A lysine on one of the target's helices stands out at this site: its charged tip can pair with acidic groups, while its long hydrocarbon stem offers a surface for packing. The target is YtrA, a helix-turn-helix transcriptional repressor from Actinomycetota, and the binder is a nanobody.

Target sequence: MIHFTVSPSSGVPPYLQLVHQVEQAIRLGHLTRGDRLPTVKEVARMVAVNPNTVLKAYRELEHKGLAQGRPGRGTFVAAEAADPVPEARLRELQDSLAGWIRSARAAGLDADGMTGLFTAALTDTTSKGDDV

Starting nanobody: QVQLQESGGGLVQAGGSLRLSCAASGYLSSDYLMGWYRQAPGKEREFVAAIDREGSTWYADSVKGRFTISRDNAKNTVYLQMNSLKPEDTAVYYCAALNESDINDEYWGQGTQVTVSS

Numbering runs sequentially along each chain and follows no antibody scheme. All structures and changes in binding here are computed, and none has been checked by experiment.

The lysine is the target's Lys41, initially surrounded by the binder's Leu33, Asp52, Glu54 and Glu100. The binder's CDR3 loop stretches from there past the target's Pro71 and Gly72 to a helix bearing Leu55, Tyr58, Arg59 and Glu62. Each variant is built on the current lead, at first the starting nanobody, and compared with it. Replacements are always in the binder.

## Position 104

Aspartate in place of Asn104, in CDR3, seems to hurt predicted binding. The asparagine hydrogen-bonds to the target's Glu62, whereas the variant cannot be placed reliably on the target. Aspartate probably fails to donate that bond and repels the glutamate. Asn104 stays.

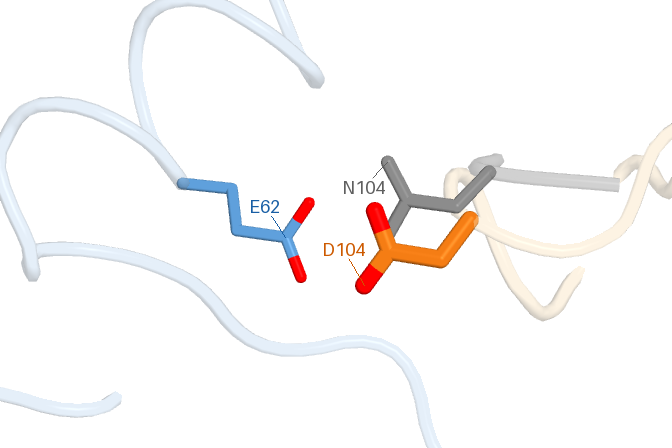
Aspartate in place of Asn104 near the target's Glu62, with the old side chain gray, the new one orange and target residues blue. Throughout, dashed lines are the polar contacts of just the one model drawn; the text goes by what most predictions agree on, which may be fewer bonds.

## Position 58

Swap in tyrosine for Trp58, in CDR2, and the nanobody ends up a weaker binder in the prediction. Tryptophan rests against the target's Pro51, and no dependable arrangement emerges with tyrosine. The smaller ring may cover too little of this surface, so Trp58 is kept.

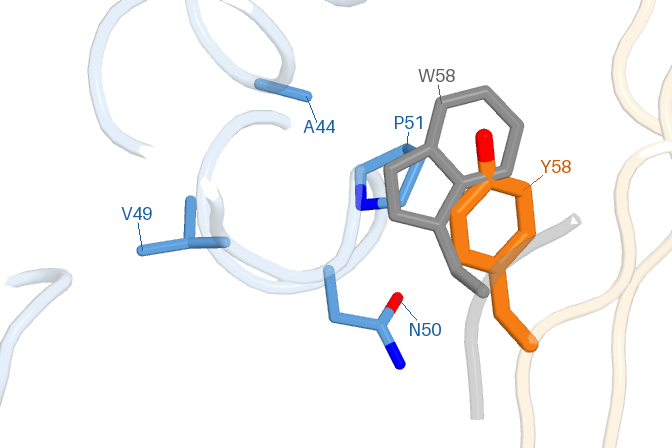
Tyrosine in place of Trp58, with the target's Ala44, Val49, Asn50 and Pro51.

## Position 106

Alanine in place of Glu106, in CDR3, makes computed binding weaker. Glutamate forms a salt bridge with the target's Arg59, which a methyl group cannot do. The variant's position on the target is uncertain, but losing that charge pair is the likely cost. Glu106 remains.

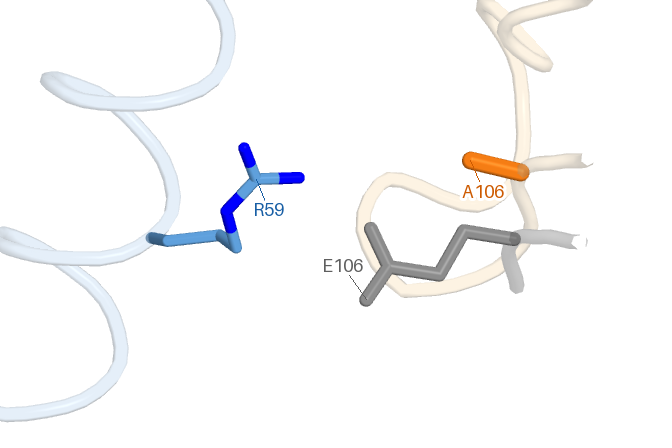
Alanine in place of Glu106, near the target's Arg59.

## Position 102

For the variant with isoleucine in place of Asp102, the predicted strength of binding shrinks. This CDR3 aspartate lies against the target's Pro71. Isoleucine might seem a natural partner for proline, yet it gives no trustworthy complex, and the contacts do not say why. Asp102 is retained.

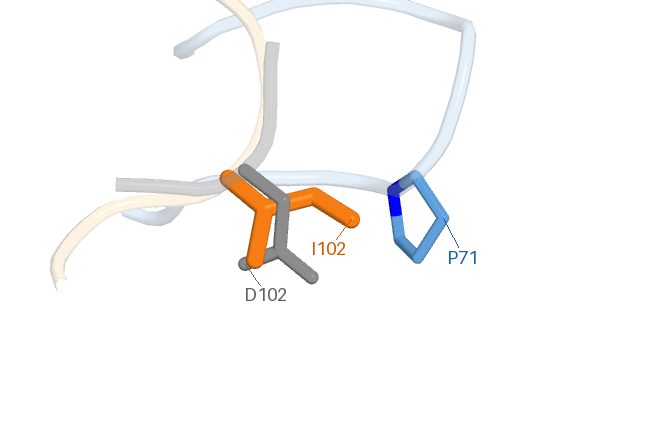
Isoleucine in place of Asp102, beside the target's Pro71.

## Positions 56 and 104

One would expect the variant with leucine in place of Ser56 and serine in place of Asn104 to bind more weakly than the current lead. Ser56, in CDR2, only grazes the target's Arg45, while Asn104 bonds to the target's Glu62. Serine may be too short to reach the glutamate, but with two changes and no reliable placement, the cause stays open. Neither is kept.

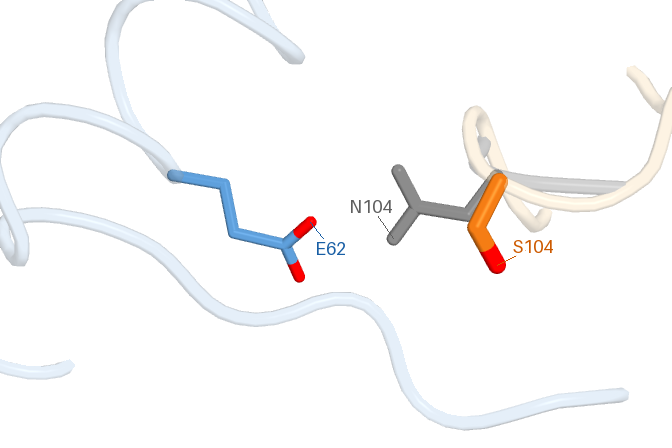
Serine in place of Asn104 near the target's Glu62, with the variant laid onto the earlier design's pose.

## Position 101

Isoleucine in place of Ser101, in CDR3, seems to help predicted binding greatly. Serine touches the target's Gly72; isoleucine keeps that contact and also reaches Thr39. Next door, the binder's Asp102 gains a hydrogen bond to the Gly72 backbone. The larger, branched side chain plausibly fills space between the target's loops and steadies CDR3. This variant becomes the current lead.

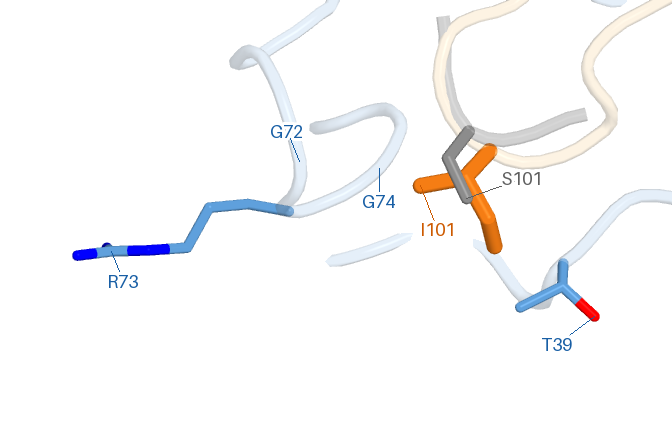
Isoleucine in place of Ser101, with the target's Thr39, Gly72, Arg73 and Gly74.

## Position 52

Swap in threonine for Asp52, in CDR2, and the nanobody is predicted to bind much like the current lead. Aspartate packs against the target's Lys41 and forms a salt bridge with it, while threonine hardly reaches it. That charge pair appears dispensable, perhaps because an exposed salt bridge competes with water. The lead is unchanged.

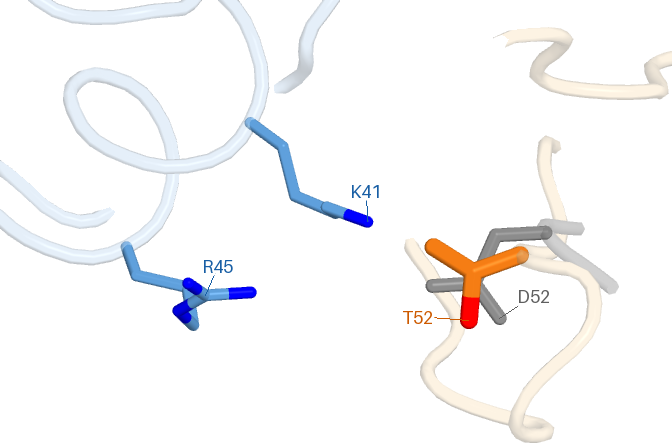
Threonine in place of Asp52, with the target's Lys41 and Arg45.

## Positions 52 and 100

Tryptophan in place of Asp52, together with leucine in place of Glu100 in CDR3, makes modelled binding weaker. Tryptophan gives up the salt bridge but lies against the target's Lys41 and Pro51. Glu100 hydrogen-bonds to the backbone of the target's Val40 and Lys41, whereas leucine merely touches Val40.

The binder's Glu54 and Trp58 gain contacts, evidently without compensating. Leaving backbone groups without a polar partner is a plausible cost, though the bulky tryptophan could also contribute. Both replacements are dropped.

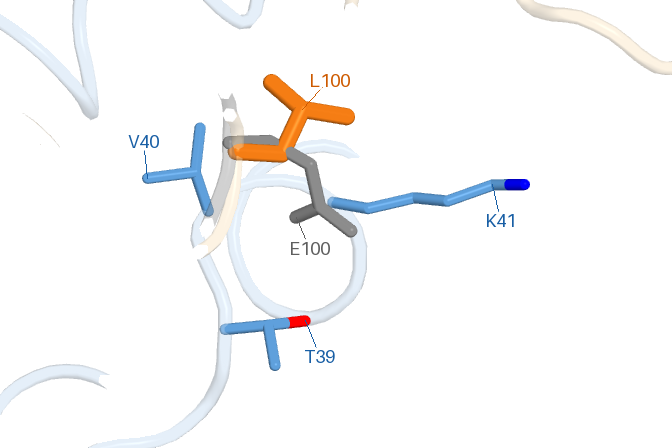
Leucine in place of Glu100, with the target's Thr39, Val40 and Lys41.

## Positions 56 and 100

For the variant with aspartate in place of Ser56 and asparagine in place of Glu100, the predicted strength of binding grows. Asparagine preserves the hydrogen bonds to the backbone of the target's Val40 and Lys41, adds one to Thr39, and pairs its own backbone with that of Val40. Asp56, like serine, only brushes the target's Arg45, although its charge could attract it from a distance.

The richer bonding suggests that the shorter amide fits well, but the two effects cannot be separated. Both replacements enter the current lead.

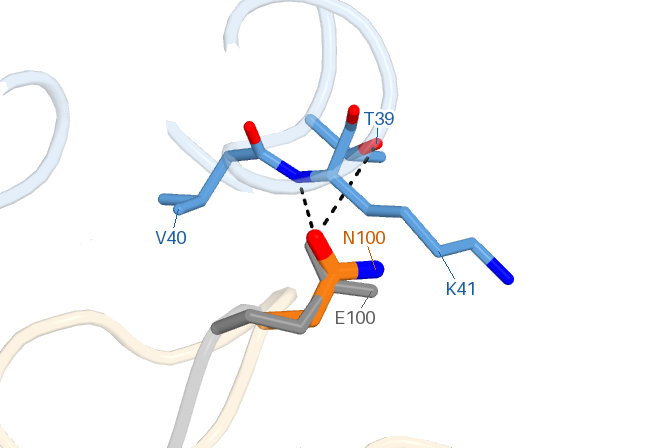
Asparagine in place of Glu100, with the target's Thr39, Val40 and Lys41.

## Position 52 again

One would expect the variant with phenylalanine in place of Asp52 to bind about as tightly as the current lead. The ring trades the salt bridge with the target's Lys41 for packing across Lys41, Ala44 and Pro51. The binder's Glu54 gains a salt bridge with the target's Arg45, while Trp58 loses touch with Lys41. Gains and losses appear to cancel, and Asp52 stays.

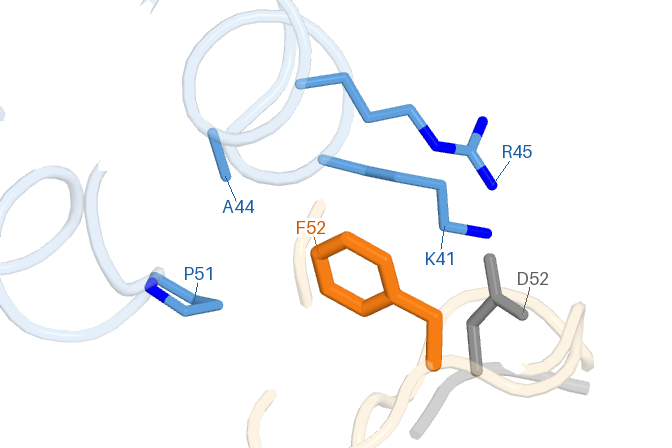
Phenylalanine in place of Asp52, with the target's Lys41, Ala44, Arg45 and Pro51.

## Positions 58 and 104

Tyrosine in place of Trp58, with histidine in place of Asn104, seems to hurt predicted binding. In the current lead, tryptophan spans the target's Lys41, Ala44, Arg45 and Pro51; tyrosine covers only Asn50 and Pro51. Histidine keeps the hydrogen bond to the target's Glu62 and packs against it, while the binder's Asp52, Asn100 and Ile101 lose contacts.

Because tyrosine alone was unfavorable earlier, it is the likelier cause. Neither replacement is adopted.

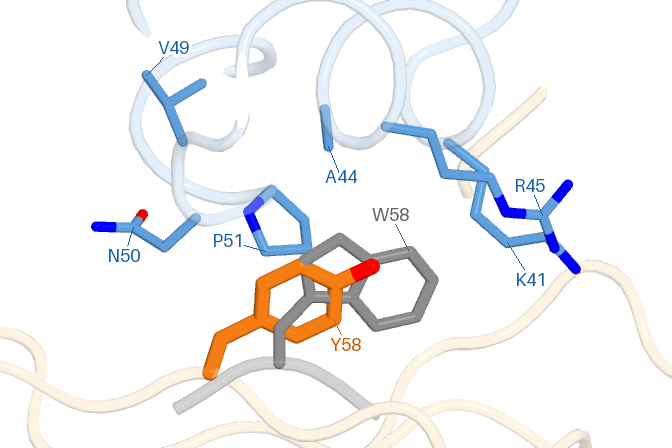
Tyrosine in place of Trp58, with the target's Lys41, Ala44, Arg45, Val49, Asn50 and Pro51.

## Positions 58 and 100

Swap in valine for Trp58 and methionine for Asn100, and the nanobody ends up a far weaker binder by prediction. No credible complex emerges. Valine presumably cannot cover the surface under the tryptophan, and methionine lacks the amide that bonds around the target's Thr39, Val40 and Lys41. Either loss could matter, and the lead stands.

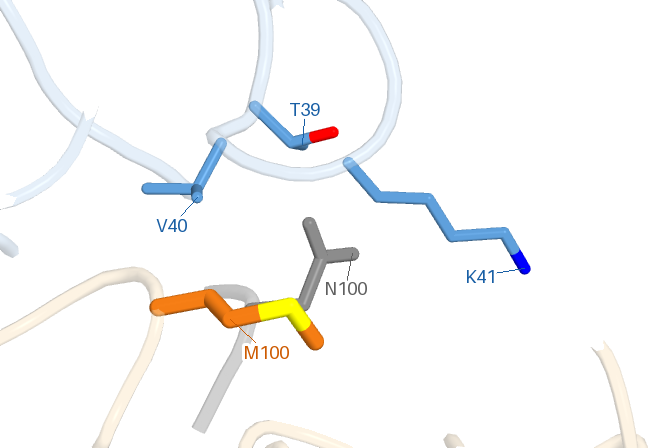
Methionine in place of Asn100, with the target's Thr39, Val40 and Lys41.

## Positions 101 and 103

Phenylalanine in place of Ile101, with aspartate in place of Ile103, makes computed binding much weaker. In the current lead, Ile101 nestles against the target's Thr39, Gly72 and Arg73. Ile103 lies along the target's Leu55, Tyr58, Arg59 and Glu62, its backbone bonded to Arg59.

The variant has no reliable placement. The ring may be too large, or the aspartate may put a charge against a nonpolar patch and near Glu62. Both isoleucines stay.

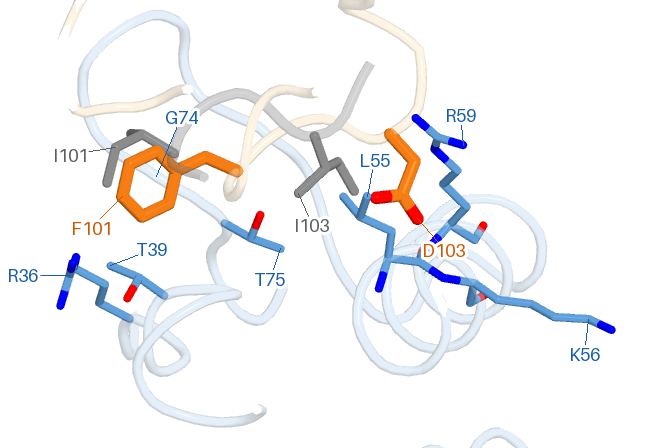
Aspartate in place of Ile103 and phenylalanine in place of Ile101, laid onto the earlier design's pose, with target residues including Thr39, Leu55 and Arg59.

## Positions 52 and 98

For the variant with phenylalanine in place of Asp52 and isoleucine in place of Leu98, the predicted strength of binding grows. The ring gives up the salt bridge and packs against the target's Lys41, Arg45 and Pro51. Ile98, in CDR3, touches the target's Leu55 just as leucine does. The binder's Tyr37 and Phe47 gain contacts with the target's Asn52, and Ala50 meets Pro51, while Trp58, Asn100 and Ile101 each give up some contact.

Phenylalanine alone made little difference, so the gain probably comes from isoleucine or from the pairing, perhaps by reseating the nanobody slightly. Both pass into the current lead.

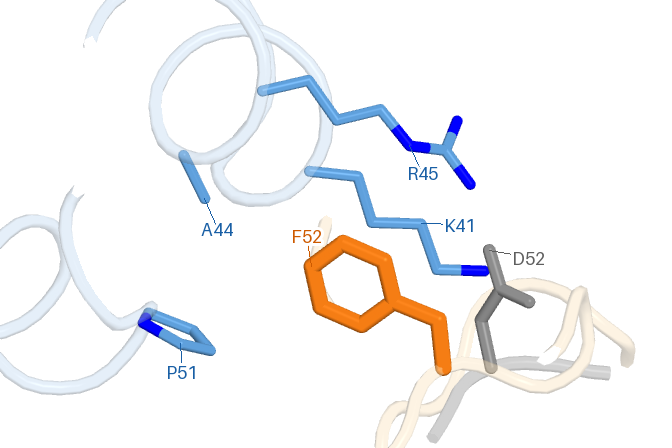
Phenylalanine in place of Asp52, with the target's Lys41, Ala44, Arg45 and Pro51.

## Positions 100 and 102

One would expect the variant with threonine in place of Asn100 and alanine in place of Asp102 to bind far more weakly than the current lead. Threonine retains the backbone pairing with the target's Val40 but loses the bonds to Thr39 and Lys41. Alanine touches the target's Gly74, giving up Pro71 and the bond to the Gly72 backbone. Packing also shifts elsewhere, with the binder's Ile103 leaving the target's Leu55 for Glu62.

Weakening neighboring polar anchors probably loosens CDR3, though their separate shares are unknown. Neither replacement is kept.

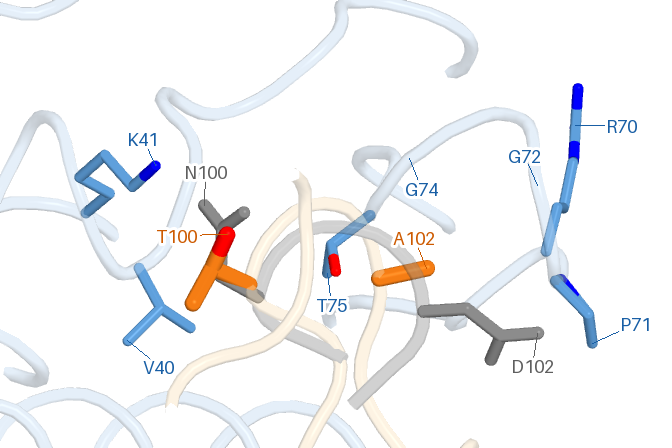
Threonine in place of Asn100 and alanine in place of Asp102, with target residues including Val40, Lys41, Pro71, Gly72 and Gly74.

## Position 104 again

Lysine in place of Asn104 seems not to matter for predicted binding. The hydrogen bond to the target's Glu62 becomes a salt bridge, but the binder's Ile103 loses its backbone bond to the target's Arg59. One change may offset the other, and Asn104 remains.

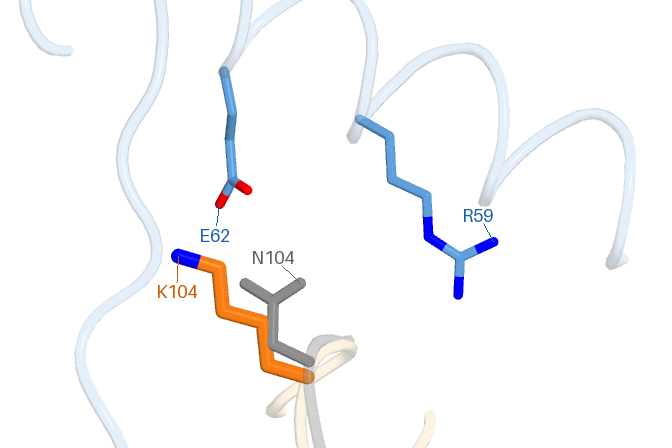
Lysine in place of Asn104, with the target's Arg59 and Glu62.

## Position 33

Swap in isoleucine for Leu33, in CDR1, and the nanobody ends up a stronger binder in the prediction. In the current lead, leucine touches only the target's Pro51, whereas isoleucine also reaches Val40 and Lys41. Branching closer to the backbone apparently suits this nonpolar recess. The replacement is kept.

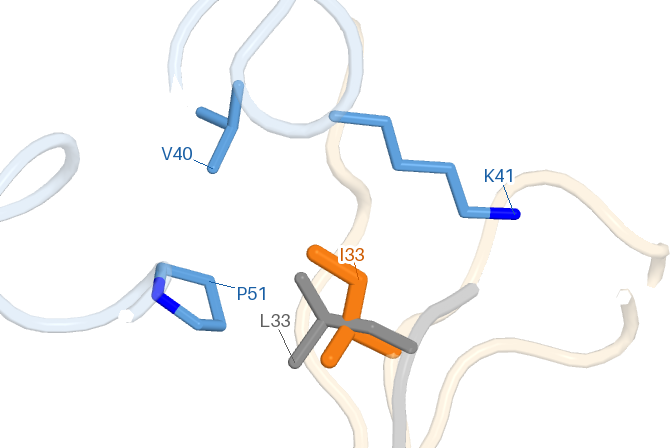
Isoleucine in place of Leu33, with the target's Val40, Lys41 and Pro51.

## The resulting design

This last variant is the best overall, with a confidently modelled interface and far stronger predicted binding than the starting nanobody. It carries Ile33, Phe52, Asp56, Ile98, Asn100 and Ile101.

Final sequence: QVQLQESGGGLVQAGGSLRLSCAASGYLSSDYIMGWYRQAPGKEREFVAAIFREGDTWYADSVKGRFTISRDNAKNTVYLQMNSLKPEDTAVYYCAAINNIDINDEYWGQGTQVTVSS

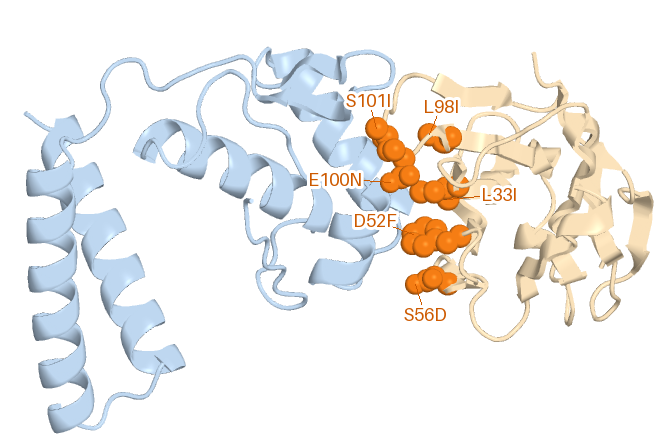
The final complex, with the target pale blue, the binder pale orange and side chains that differ from the start as orange spheres.

## What this target wants

The predictions favor nonpolar cover around the target's Lys41 and Pro51, with isoleucine at binder position 33 and the broad tryptophan ring at 58. Position 52 is more tolerant, and phenylalanine there is favored in company with Ile98. The acidic Glu54 and Asp56 face the target's positive charges, both pairing with Arg45 in the final model.

Along CDR3, they favor alternating polar and nonpolar side chains. The binder's Asn100 bonds around the target's Thr39 to Lys41, and Asp102 bonds to the Gly72 backbone. Ile103 covers the target's Leu55 and Tyr58, a hydrogen-bond donor such as asparagine or lysine at 104 meets Glu62, and Glu106 pairs with Arg59. Isoleucine at 101 brings the largest predicted gain, although it makes no clear contact in the final model, so it may act partly by shaping the loop.

The predictions argue against a smaller side chain at 58, aspartate at 104, and nonpolar replacements at 102 or 106. Nonpolar residues at 100, phenylalanine at 101 and aspartate at 103 also look unfavorable, though each appears only alongside another replacement.